Designing a nanobody against a Ruminococcus RNA-binding protein

The target is an RNA-binding protein from Ruminococcus sp., or possibly one domain of it.

Target sequence: MKTAVNVSKGLIVRATAGRESGRLFVITETENQYCMIADGKSRKLSSPKRKNPRHLQFTEKCVDLNNMTDRKLKKILSQYSEELT

Starting binder, a 126-residue nanobody: QVQLVESGGGLVQPGGSLRLSCAASGSISSVINSGWYRQAPGKQRELVAHINSDGTTNYADSVKGRFTISRDNAKNTVYLQMNSLKPEDTAVYYCNELTYDSSLASYYGGGLVVSWGQGTQVTVSS

Predicted structure:
């Protein structure tokens, strides 16, 4: 039986609405009921997007964001996306 | 905090239908969204269907027109109606639920919690 997991920094998510629908991101920060997300591409780690979590599908995969760069993040998400297909 | 139990899986012939249920218990938190996922052996868990608290739905392209996600708030239960089943739909199906608990807001995660069920097997075969 799987247990509840607090939403945390590094969790991989997929957007479910808007122009970003279907694209993968990591959570960089949580604030009350909002998530900040980045993908190292259109949403860089230095300027993440504020996203209502109702428009996110959550995965079980988490990325260590310590010393993370936009280039590394883009690669990690690209590799994860290929594994889904 | 929230316990999710999937049911309704089984063996079905191609073209058949199944309805999966995901019952939540222990839930005193606000539900933000729910989802169904599936995982075939050796593959990553696939995002199948999603429903948020306002009833807006989203589906993977591979299941559009065949699967329908719905939620009965009175029963704290999310359903996946699966029609026109194909052998490639064979997988373990998991549900999850995103909730907000204000009593946890100052903790790691800002009060947001994702709960996963244990899964139910769906096998589509002659």
């Amino acid at each position: 039986m799987k247990t509840a997991v607090n939403v945390s920094k590094g969790l991989i998510v997929r957007a479910t609405a808007g122009r970003e629908s279907g694209r993968l991101f990591v959570i960089t920060e949580t604030e009350n009921q909002y998530c900040m997300i980045a993908d190292g591409k259109s949403r860089k780690l230095s300027s993440p997007k504020r996203k209502n979590p109702r428009h996110l599908q959550f995965t079980e995969k988490c990325v260590d964001l310590n010393n993370m760069t936009d280039r590394k993040l883009k690669k990690i998400l690209s590799q994860y996306s290929e594994e889904l297909t | 905090q929230v316990q999710l139990v999937e049911s309704g899986g089984g063996l079905v012939q191609p073209g058949g239908s199944l309805r999966l249920s995901c019952a939540a218990s222990g839930s005193i938190s606000s539900v933000i969204n729910s989802g169904w996922y599936r995982q075939a052996p050796g593959k990553q868990r696939e995002l199948v269907a999603h429903i948020n608290s306002d009833g807006t739905t989203n589906y993977a392209d591979s299941v559009k027109g065949r699967f329908t996600i719905s939620r009965d708030n009175a029963k704290n239960t999310v359903y996946l109606q699966m029609n026109s089943l194909k052998p490639e739909d064979t997988a373990v199906y998991y549900c999850n639920e995103l909730t907000y608990d204000s009593s946890l807001a100052s903790y790691y995660g800002g009060g947001l919690v994702v709960s996963w069920g244990q899964g139910t097997q769906v096998t589509v075969s002659s």

The site combines strands and loops. The binder's third complementarity-determining loop, CDR3, runs beside target Val5 to Val7, while CDR1, CDR2 and part of the framework meet the stretch from target Pro53 to Glu60. Numbering is sequential along each chain and follows no antibody scheme.

Every structure and every verdict on binding here comes from computation, not experiment. Each variant carries substitutions in the binder and is compared with the parent, the best design up to that point.

1. Q: What does p.Asn33Tyr + p.Asn96Phe + p.Leu98Tyr + p.Tyr108Val do? A: It is predicted to be damaging, and the complex cannot be modelled reliably. In the parent, binder Asn33 hydrogen-bonds to the backbone of target Pro53 and Leu56, and Asn96 to that of target Phe58. Binder Leu98 rests against target Pro53 and Phe58, and Tyr108 against target Asn6. Three new rings may crowd this surface, but no one substitution can be blamed.

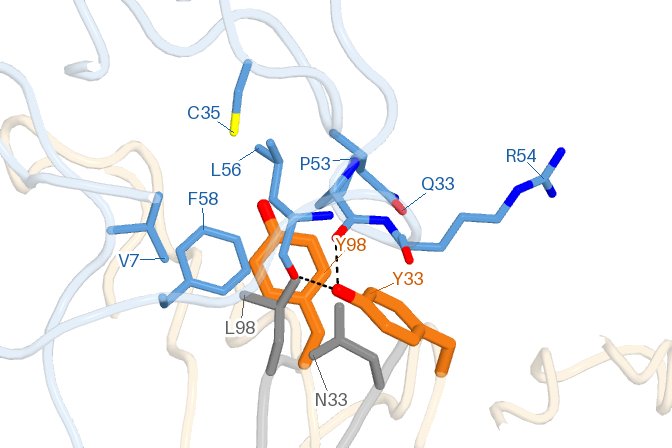
Close-up of p.Asn33Tyr and p.Leu98Tyr near target Pro53, Leu56 and Phe58, with old side chains gray, new ones orange and target residues blue. Each close-up shows one of several predicted models, with close polar atoms joined by dashes; the description keeps to bonds found in a majority of the models.

2. Q: How does p.Asn58Lys + p.Val114Met fare? A: Predicted binding is weaker, with no dependable pose. Binder Asn58, in CDR2, normally touches target Thr16, while Val114, in CDR3, pairs its backbone with target Val5 and leans on Phe58. Both replacements are longer and more flexible, but their effects cannot be separated.

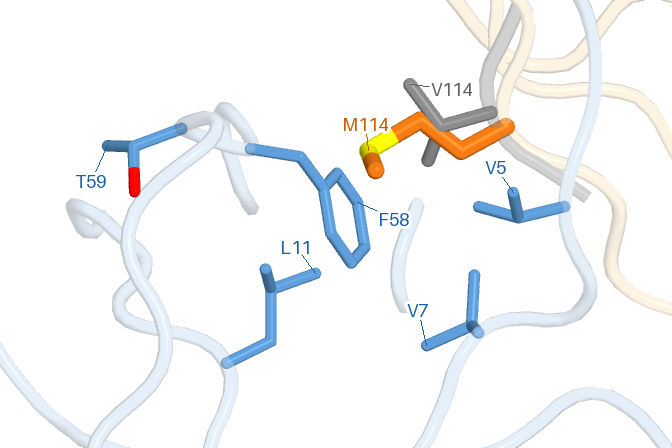
Close-up of p.Val114Met with target Val5, Val7, Leu11 and Phe58.

3. Q: What follows from p.Val113Tyr in CDR3? A: The substitution is predicted to be damaging. The parent's valine only grazes target Ala4 through Val7. The variant's placement is uncertain, so the contacts do not explain why tyrosine fares poorly in this parent.

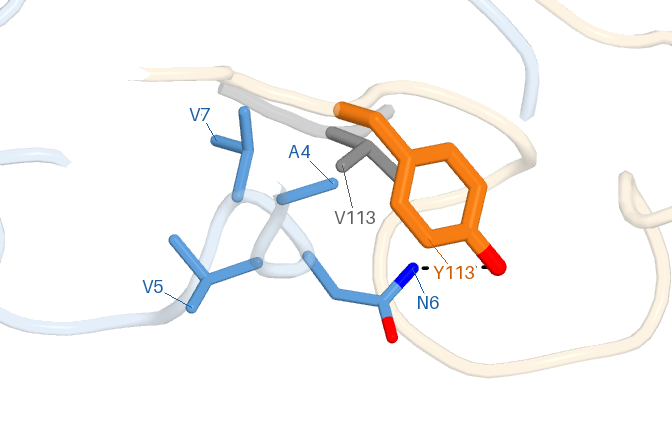
Close-up of p.Val113Tyr beside target Ala4 through Val7.

4. Q: And p.Ile32Arg + p.Asp54Tyr + p.Leu98Tyr + p.Ser115Leu? A: Predicted binding weakens, and no trustworthy pose emerges. The parent's Ile32 lies against target Pro53 and Arg54, and its Asp54 forms a salt bridge with that arginine. Removing the acid while adding a positive charge nearby is plausibly unfavorable. Binder Leu98, against target Phe58, and Ser115, near target Ala4, also grow, so the cause stays open.

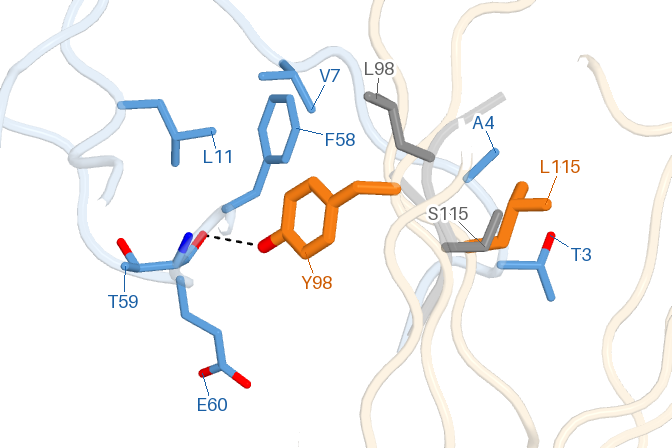
Close-up of p.Leu98Tyr and p.Ser115Leu with target Thr3, Ala4, Val7 and Phe58.

5. Q: What is the effect of p.Asn58Tyr in CDR2? A: It is predicted to be tolerated, and the parent stays. The ring keeps the contact with target Thr16 and extends to Arg14 and Gly22. Elsewhere, binder Gly109 loses its backbone hydrogen bond to target Thr30. There seems to be room for a large side chain here, with no net reward.

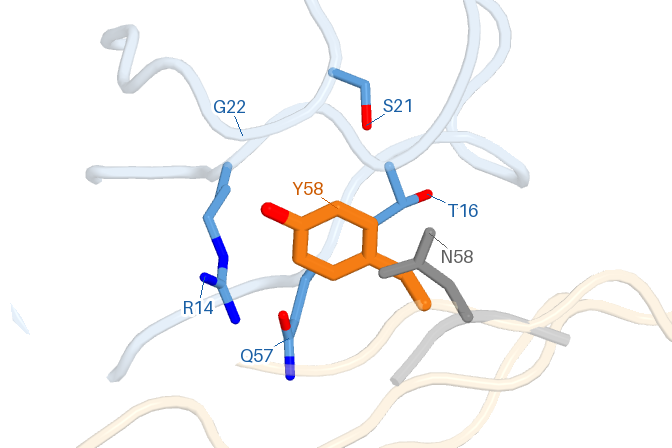
Close-up of p.Asn58Tyr with target Arg14, Thr16 and Gly22.

6. Q: How does p.Leu112Val in CDR3 compare? A: Predicted binding is weaker, and the pose becomes unreliable. Binder Leu112 pairs its backbone with target Val7 and nestles among Val7, Gln33 and Pro53. Valine is a carbon shorter and may not reach far enough into this pocket.

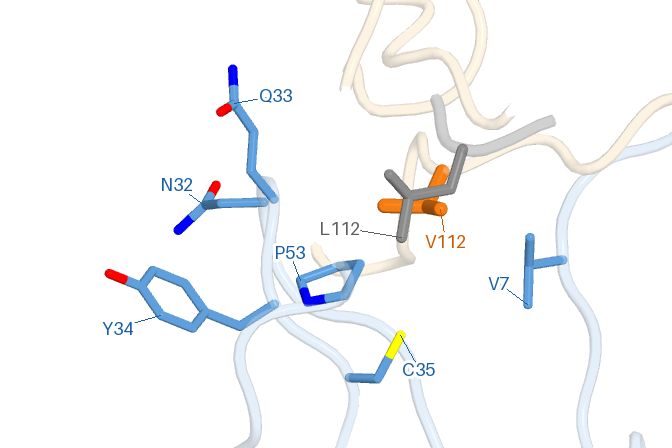
Close-up of p.Leu112Val among target Val7, Gln33, Cys35 and Pro53.

7. Q: What happens with p.Leu98Lys in CDR3? A: This is predicted to be damaging, leaving no credible pose. The leucine covers target Pro53 and Phe58, both nonpolar. Lysine would probably have to give up water around its charge without gaining an acidic partner.

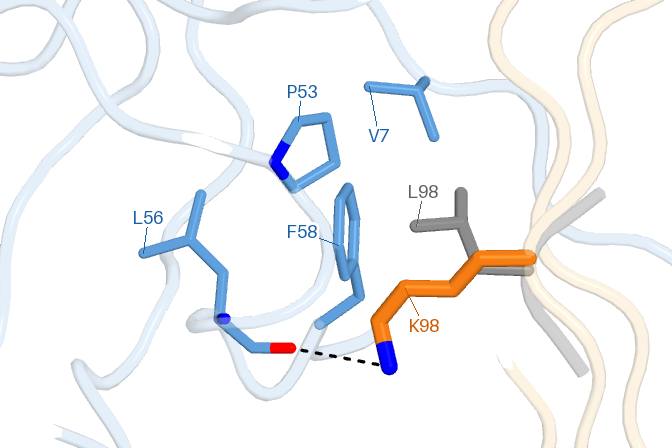
Close-up of p.Leu98Lys near target Pro53 and Phe58.

8. Q: Does p.Ser115Ile in CDR3 make a difference? A: Predicted binding is about the same, so the substitution is not kept. Serine skims target Ala4, and isoleucine merely skims Thr3 as well. This position appears too peripheral for extra hydrophobic surface to count.

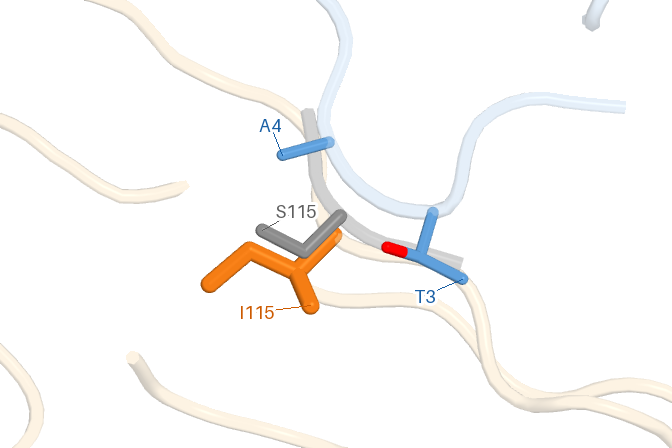
Close-up of p.Ser115Ile beside target Thr3 and Ala4.

9. Q: What comes of p.Tyr100Ser + p.Leu112His? A: The pair is predicted to be damaging, and its placement is doubtful. Binder Tyr100 and Leu112 both lie against target Gln33 in the parent. Serine removes a broad ring, and histidine brings polarity beside target Val7 and Pro53. Either could be responsible.

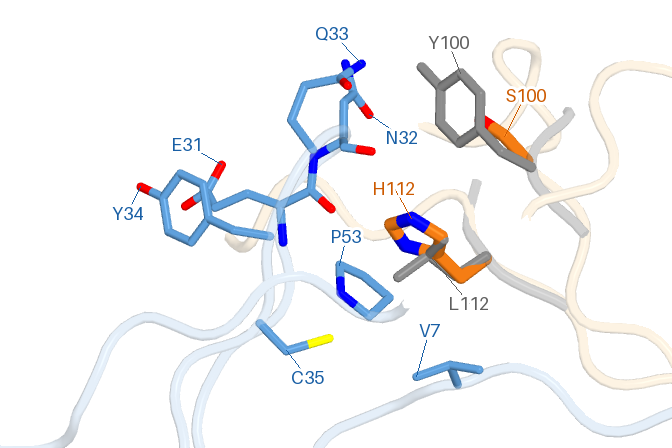
Close-up of p.Leu112His and p.Tyr100Ser around target Val7, Gln33 and Pro53.

10. Q: How about p.Gly110Asp + p.Val114Ile? A: Together they are predicted to be tolerated, without displacing the parent. Where glycine only brushes target Thr30 and Asn32, aspartate touches Glu31 and hydrogen-bonds to the Asn32 backbone. Binder Ile114 keeps valine's contacts and adds target Val7. The loss of binder Gly109's bond to target Thr30, or the meeting of two acids, may offset these gains.

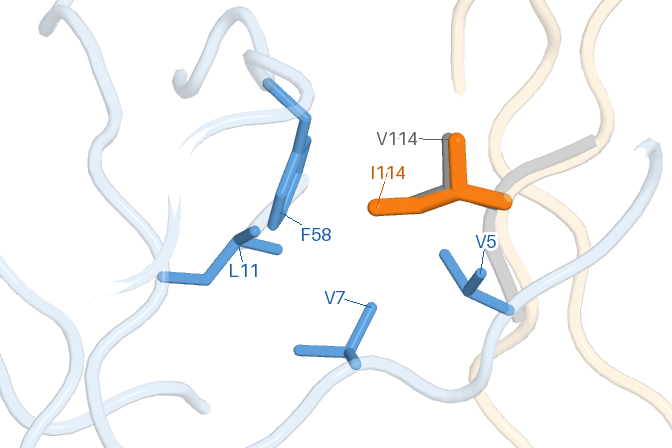
Close-up of p.Val114Ile with target Val5, Val7, Leu11 and Phe58.

11. Q: What does p.Leu112Ile do? A: Predicted binding is weaker, with no convincing pose. Isoleucine matches leucine in size but, like valine, branches close to the backbone. That suggests the pocket between target Val7, Gln33 and Pro53 selects for shape as well as hydrophobicity.

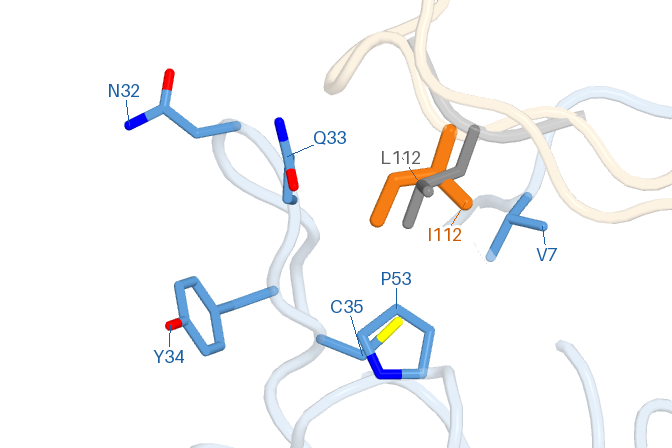
Close-up of p.Leu112Ile among target Val7, Gln33, Cys35 and Pro53.

12. Q: Where does p.Asn52Tyr in CDR2 leave the design? A: Predicted binding is essentially unchanged, and the parent remains. Tyrosine retains asparagine's contact with target Arg54 and adds a hydrogen bond to its backbone. Meanwhile, binder Asn33 loses its bonds to target Pro53 and Leu56, so this looks like an even exchange.

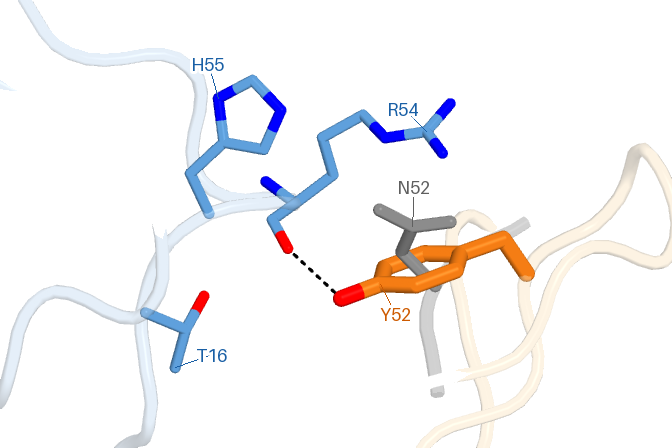
Close-up of p.Asn52Tyr with target Thr16, Arg54 and His55.

13. Q: What results from p.Leu98Ile + p.Leu112Val? A: The combination is predicted to be damaging and cannot be placed with confidence. Both original leucines touch target Pro53. Since p.Leu112Val is unfavorable alone, it could account for the result, which says little about isoleucine at binder position 98.

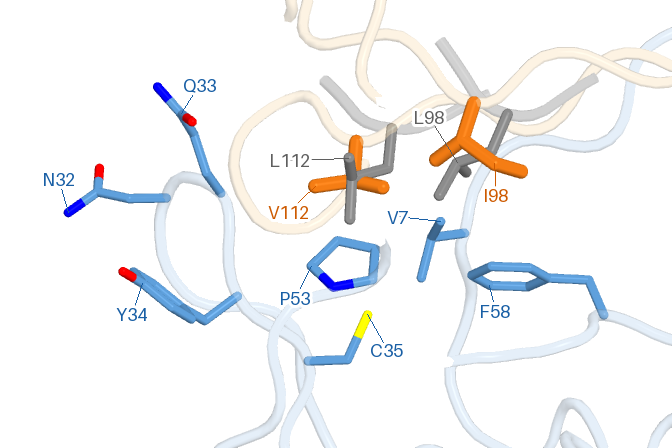
Close-up of p.Leu112Val and p.Leu98Ile with target Val7, Pro53 and Phe58.

14. Q: How does p.Asn33Gln + p.Asn58Lys fare? A: It is predicted to be advantageous and becomes the parent. Binder Gln33 trades asparagine's bonds to target Pro53 and Leu56 for one to the Arg54 backbone, and also lies against that residue. Binder Lys58 turns a simple contact with target Thr16 into a hydrogen bond to its backbone. Longer polar side chains may reach these backbone groups more easily, though neither substitution is tested alone.

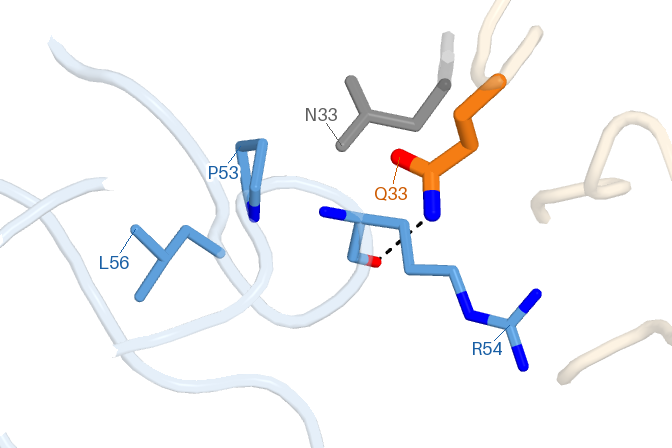
Close-up of p.Asn33Gln with target Pro53, Arg54 and Leu56.

15. Q: What is the effect of p.Asn52Gly + p.Lys58Phe + p.Tyr100Arg + p.Val114Ala? A: Predicted binding is much weaker, and no reliable pose is found. All four positions touch the target in the parent: binder Asn52 meets Arg54, Lys58 bonds to Thr16, Tyr100 covers Asn32 and Gln33, and Val114 leans on Phe58. Shrinking two side chains and changing the chemistry of the others probably removes too much support at once.

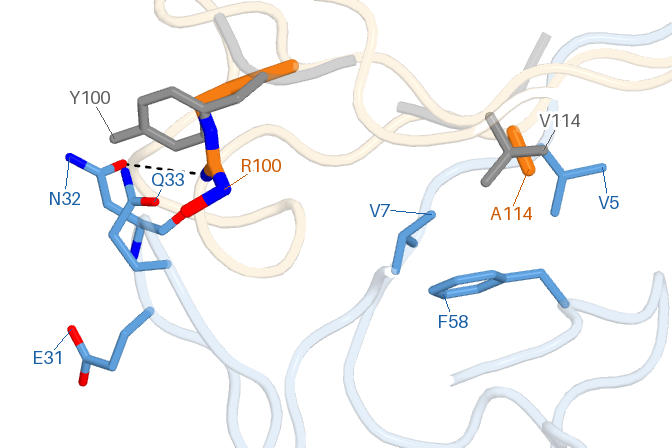
Close-up of p.Val114Ala and p.Tyr100Arg with target Val5, Asn32, Gln33 and Phe58.

16. Q: And p.Leu98Ile + p.Ser102Asp + p.Val113Tyr + p.Val114Met? A: Predicted binding is stronger, and all four are carried forward. The pose shifts, with binder Gln33 moving from target Arg54 to Gln57 and the Phe58 backbone. Binder Ile98 keeps target Phe58 but leaves Pro53, and Asp102, like serine, makes no lasting contact. Where valine only grazes, binder Tyr113 lies along target Ala4 to Asn6 and hydrogen-bonds to Asn6. Binder Met114 preserves the backbone pairing with target Val5 while swapping Phe58 for Leu11. Three of these substitutions appear in earlier unfavorable variants, Tyr113 on its own, so their value seems to depend on context.

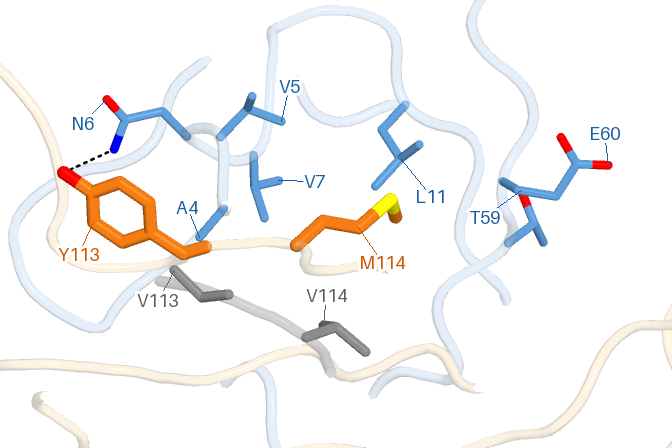
Close-up of p.Val114Met and p.Val113Tyr with target Ala4, Val5, Asn6 and Leu11.

17. Q: What follows from p.Tyr108Ser in CDR3? A: It is predicted to be tolerated but is not adopted. In this parent the tyrosine has no persistent target contact, and serine just brushes target Asn6. Binder Gly109 and Gly110 gain backbone hydrogen bonds to target Thr30 and Gln33, respectively, without a clear overall benefit.

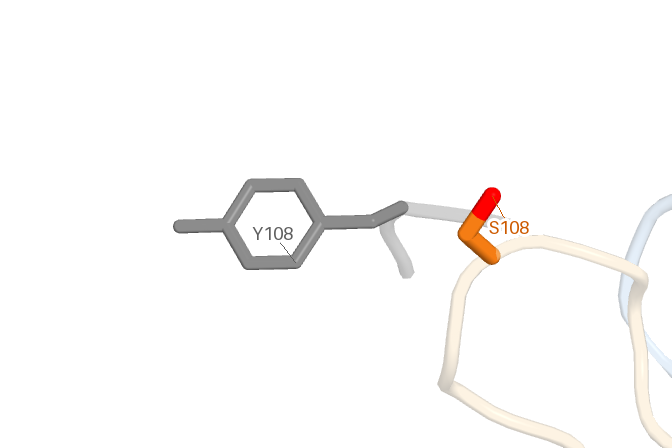
Close-up of p.Tyr108Ser, with no target residue near enough to draw.

18. Q: What does p.Leu112Phe do? A: The substitution is predicted to be advantageous, giving a new parent. Leucine here touches target Val7 and Pro53. Phenylalanine retains the backbone pairing with Val7, adds a hydrogen bond from its own backbone to target Ser8, and spreads against target Thr30, Gln33, Cys35, Pro53 and Phe58. The ring apparently fills the pocket more completely, consistent with the poor showing of valine and isoleucine in the starting design.

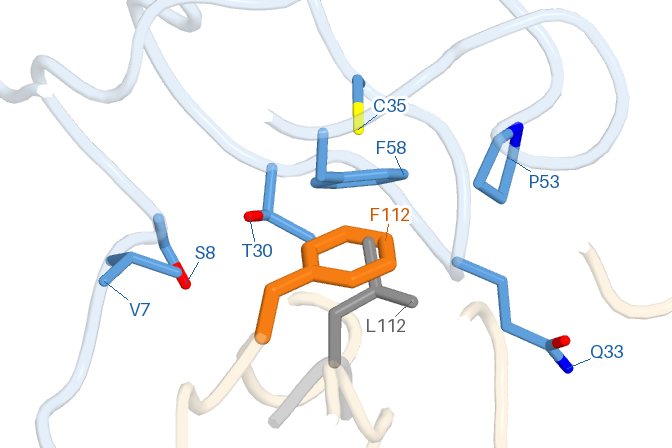
Close-up of p.Leu112Phe among target Val7, Ser8, Thr30, Gln33, Cys35, Pro53 and Phe58.

19. Q: How does p.Tyr108Ser fare in this parent? A: Predicted binding is weaker, so tyrosine stays. Neither side chain holds a stable target contact. However, binder Phe112 loses its bond to target Ser8 and its contact with Phe58, and Tyr113 loses its bond to target Asn6, while Gly109 and Gly110 gain bonds to those same polar residues. Tyr108 may therefore act indirectly, by shaping this version of the loop.

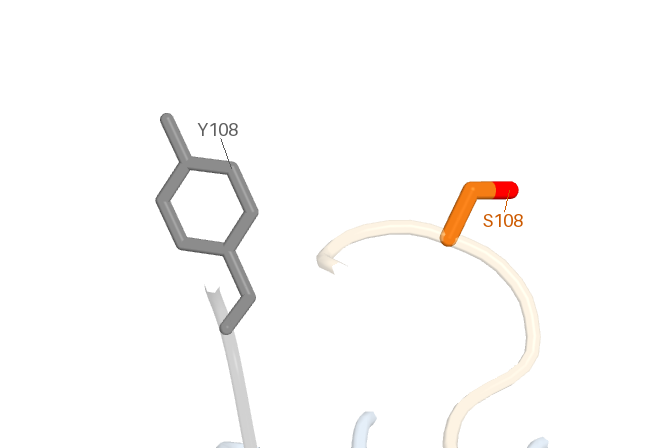
Close-up of p.Tyr108Ser with the old binder laid onto the new pose, and no target residue near enough to draw.

The best design is variant 18, which carries p.Asn33Gln + p.Asn58Lys + p.Leu98Ile + p.Ser102Asp + p.Leu112Phe + p.Val113Tyr + p.Val114Met. Its predicted binding is far stronger than that of the starting nanobody, and its interface is modelled with confidence.

Final sequence: QVQLVESGGGLVQPGGSLRLSCAASGSISSVIQSGWYRQAPGKQRELVAHINSDGTTKYADSVKGRFTISRDNAKNTVYLQMNSLKPEDTAVYYCNEITYDDSLASYYGGGFYMSWGQGTQVTVSS

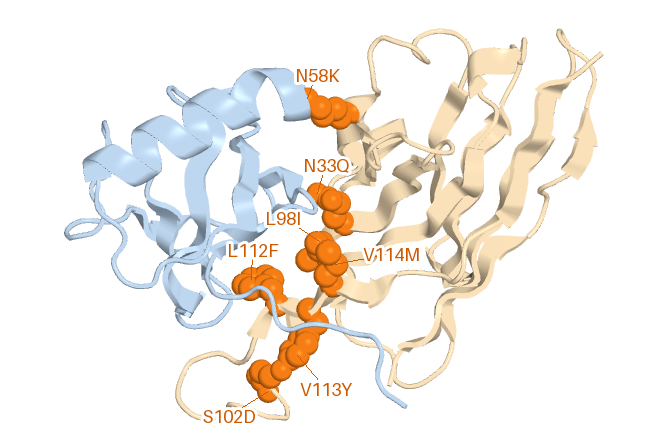
The whole final complex, with the target pale blue, the binder pale orange and side chains that differ from the start as orange spheres.

The predictions favor an interface built on binder positions 112 to 114, with backbone pairing to target Val7 and Val5. Position 112 suits a large hydrophobic ring, the only substitution that brings a gain by itself. In the final pose, Tyr113 supplies a flat surface and a hydrogen bond for target Asn6, and flexible Met114 reaches target Val7 and Leu11, although these two help only as part of a combination.

Around target Phe58, the predictions favor nonpolar side chains, binder Ile32 and Ile98. Polar partners surround them: binder Gln33 and Asn52 bond to the backbone of target Phe58 and Leu56, His50 bonds to target Gln57, and framework Arg45 forms a salt bridge with target Glu60. Binder Tyr100 covers target Gln33. Binder Lys58 ends up near the like charge of target Arg14, so it may not be ideal.

The predictions disfavor valine or isoleucine at binder position 112, lysine at 98, and trimming Tyr108 to serine once Phe112 is present. Added bulk at 115 earns little, and any substitution is best judged in the parent that will carry it.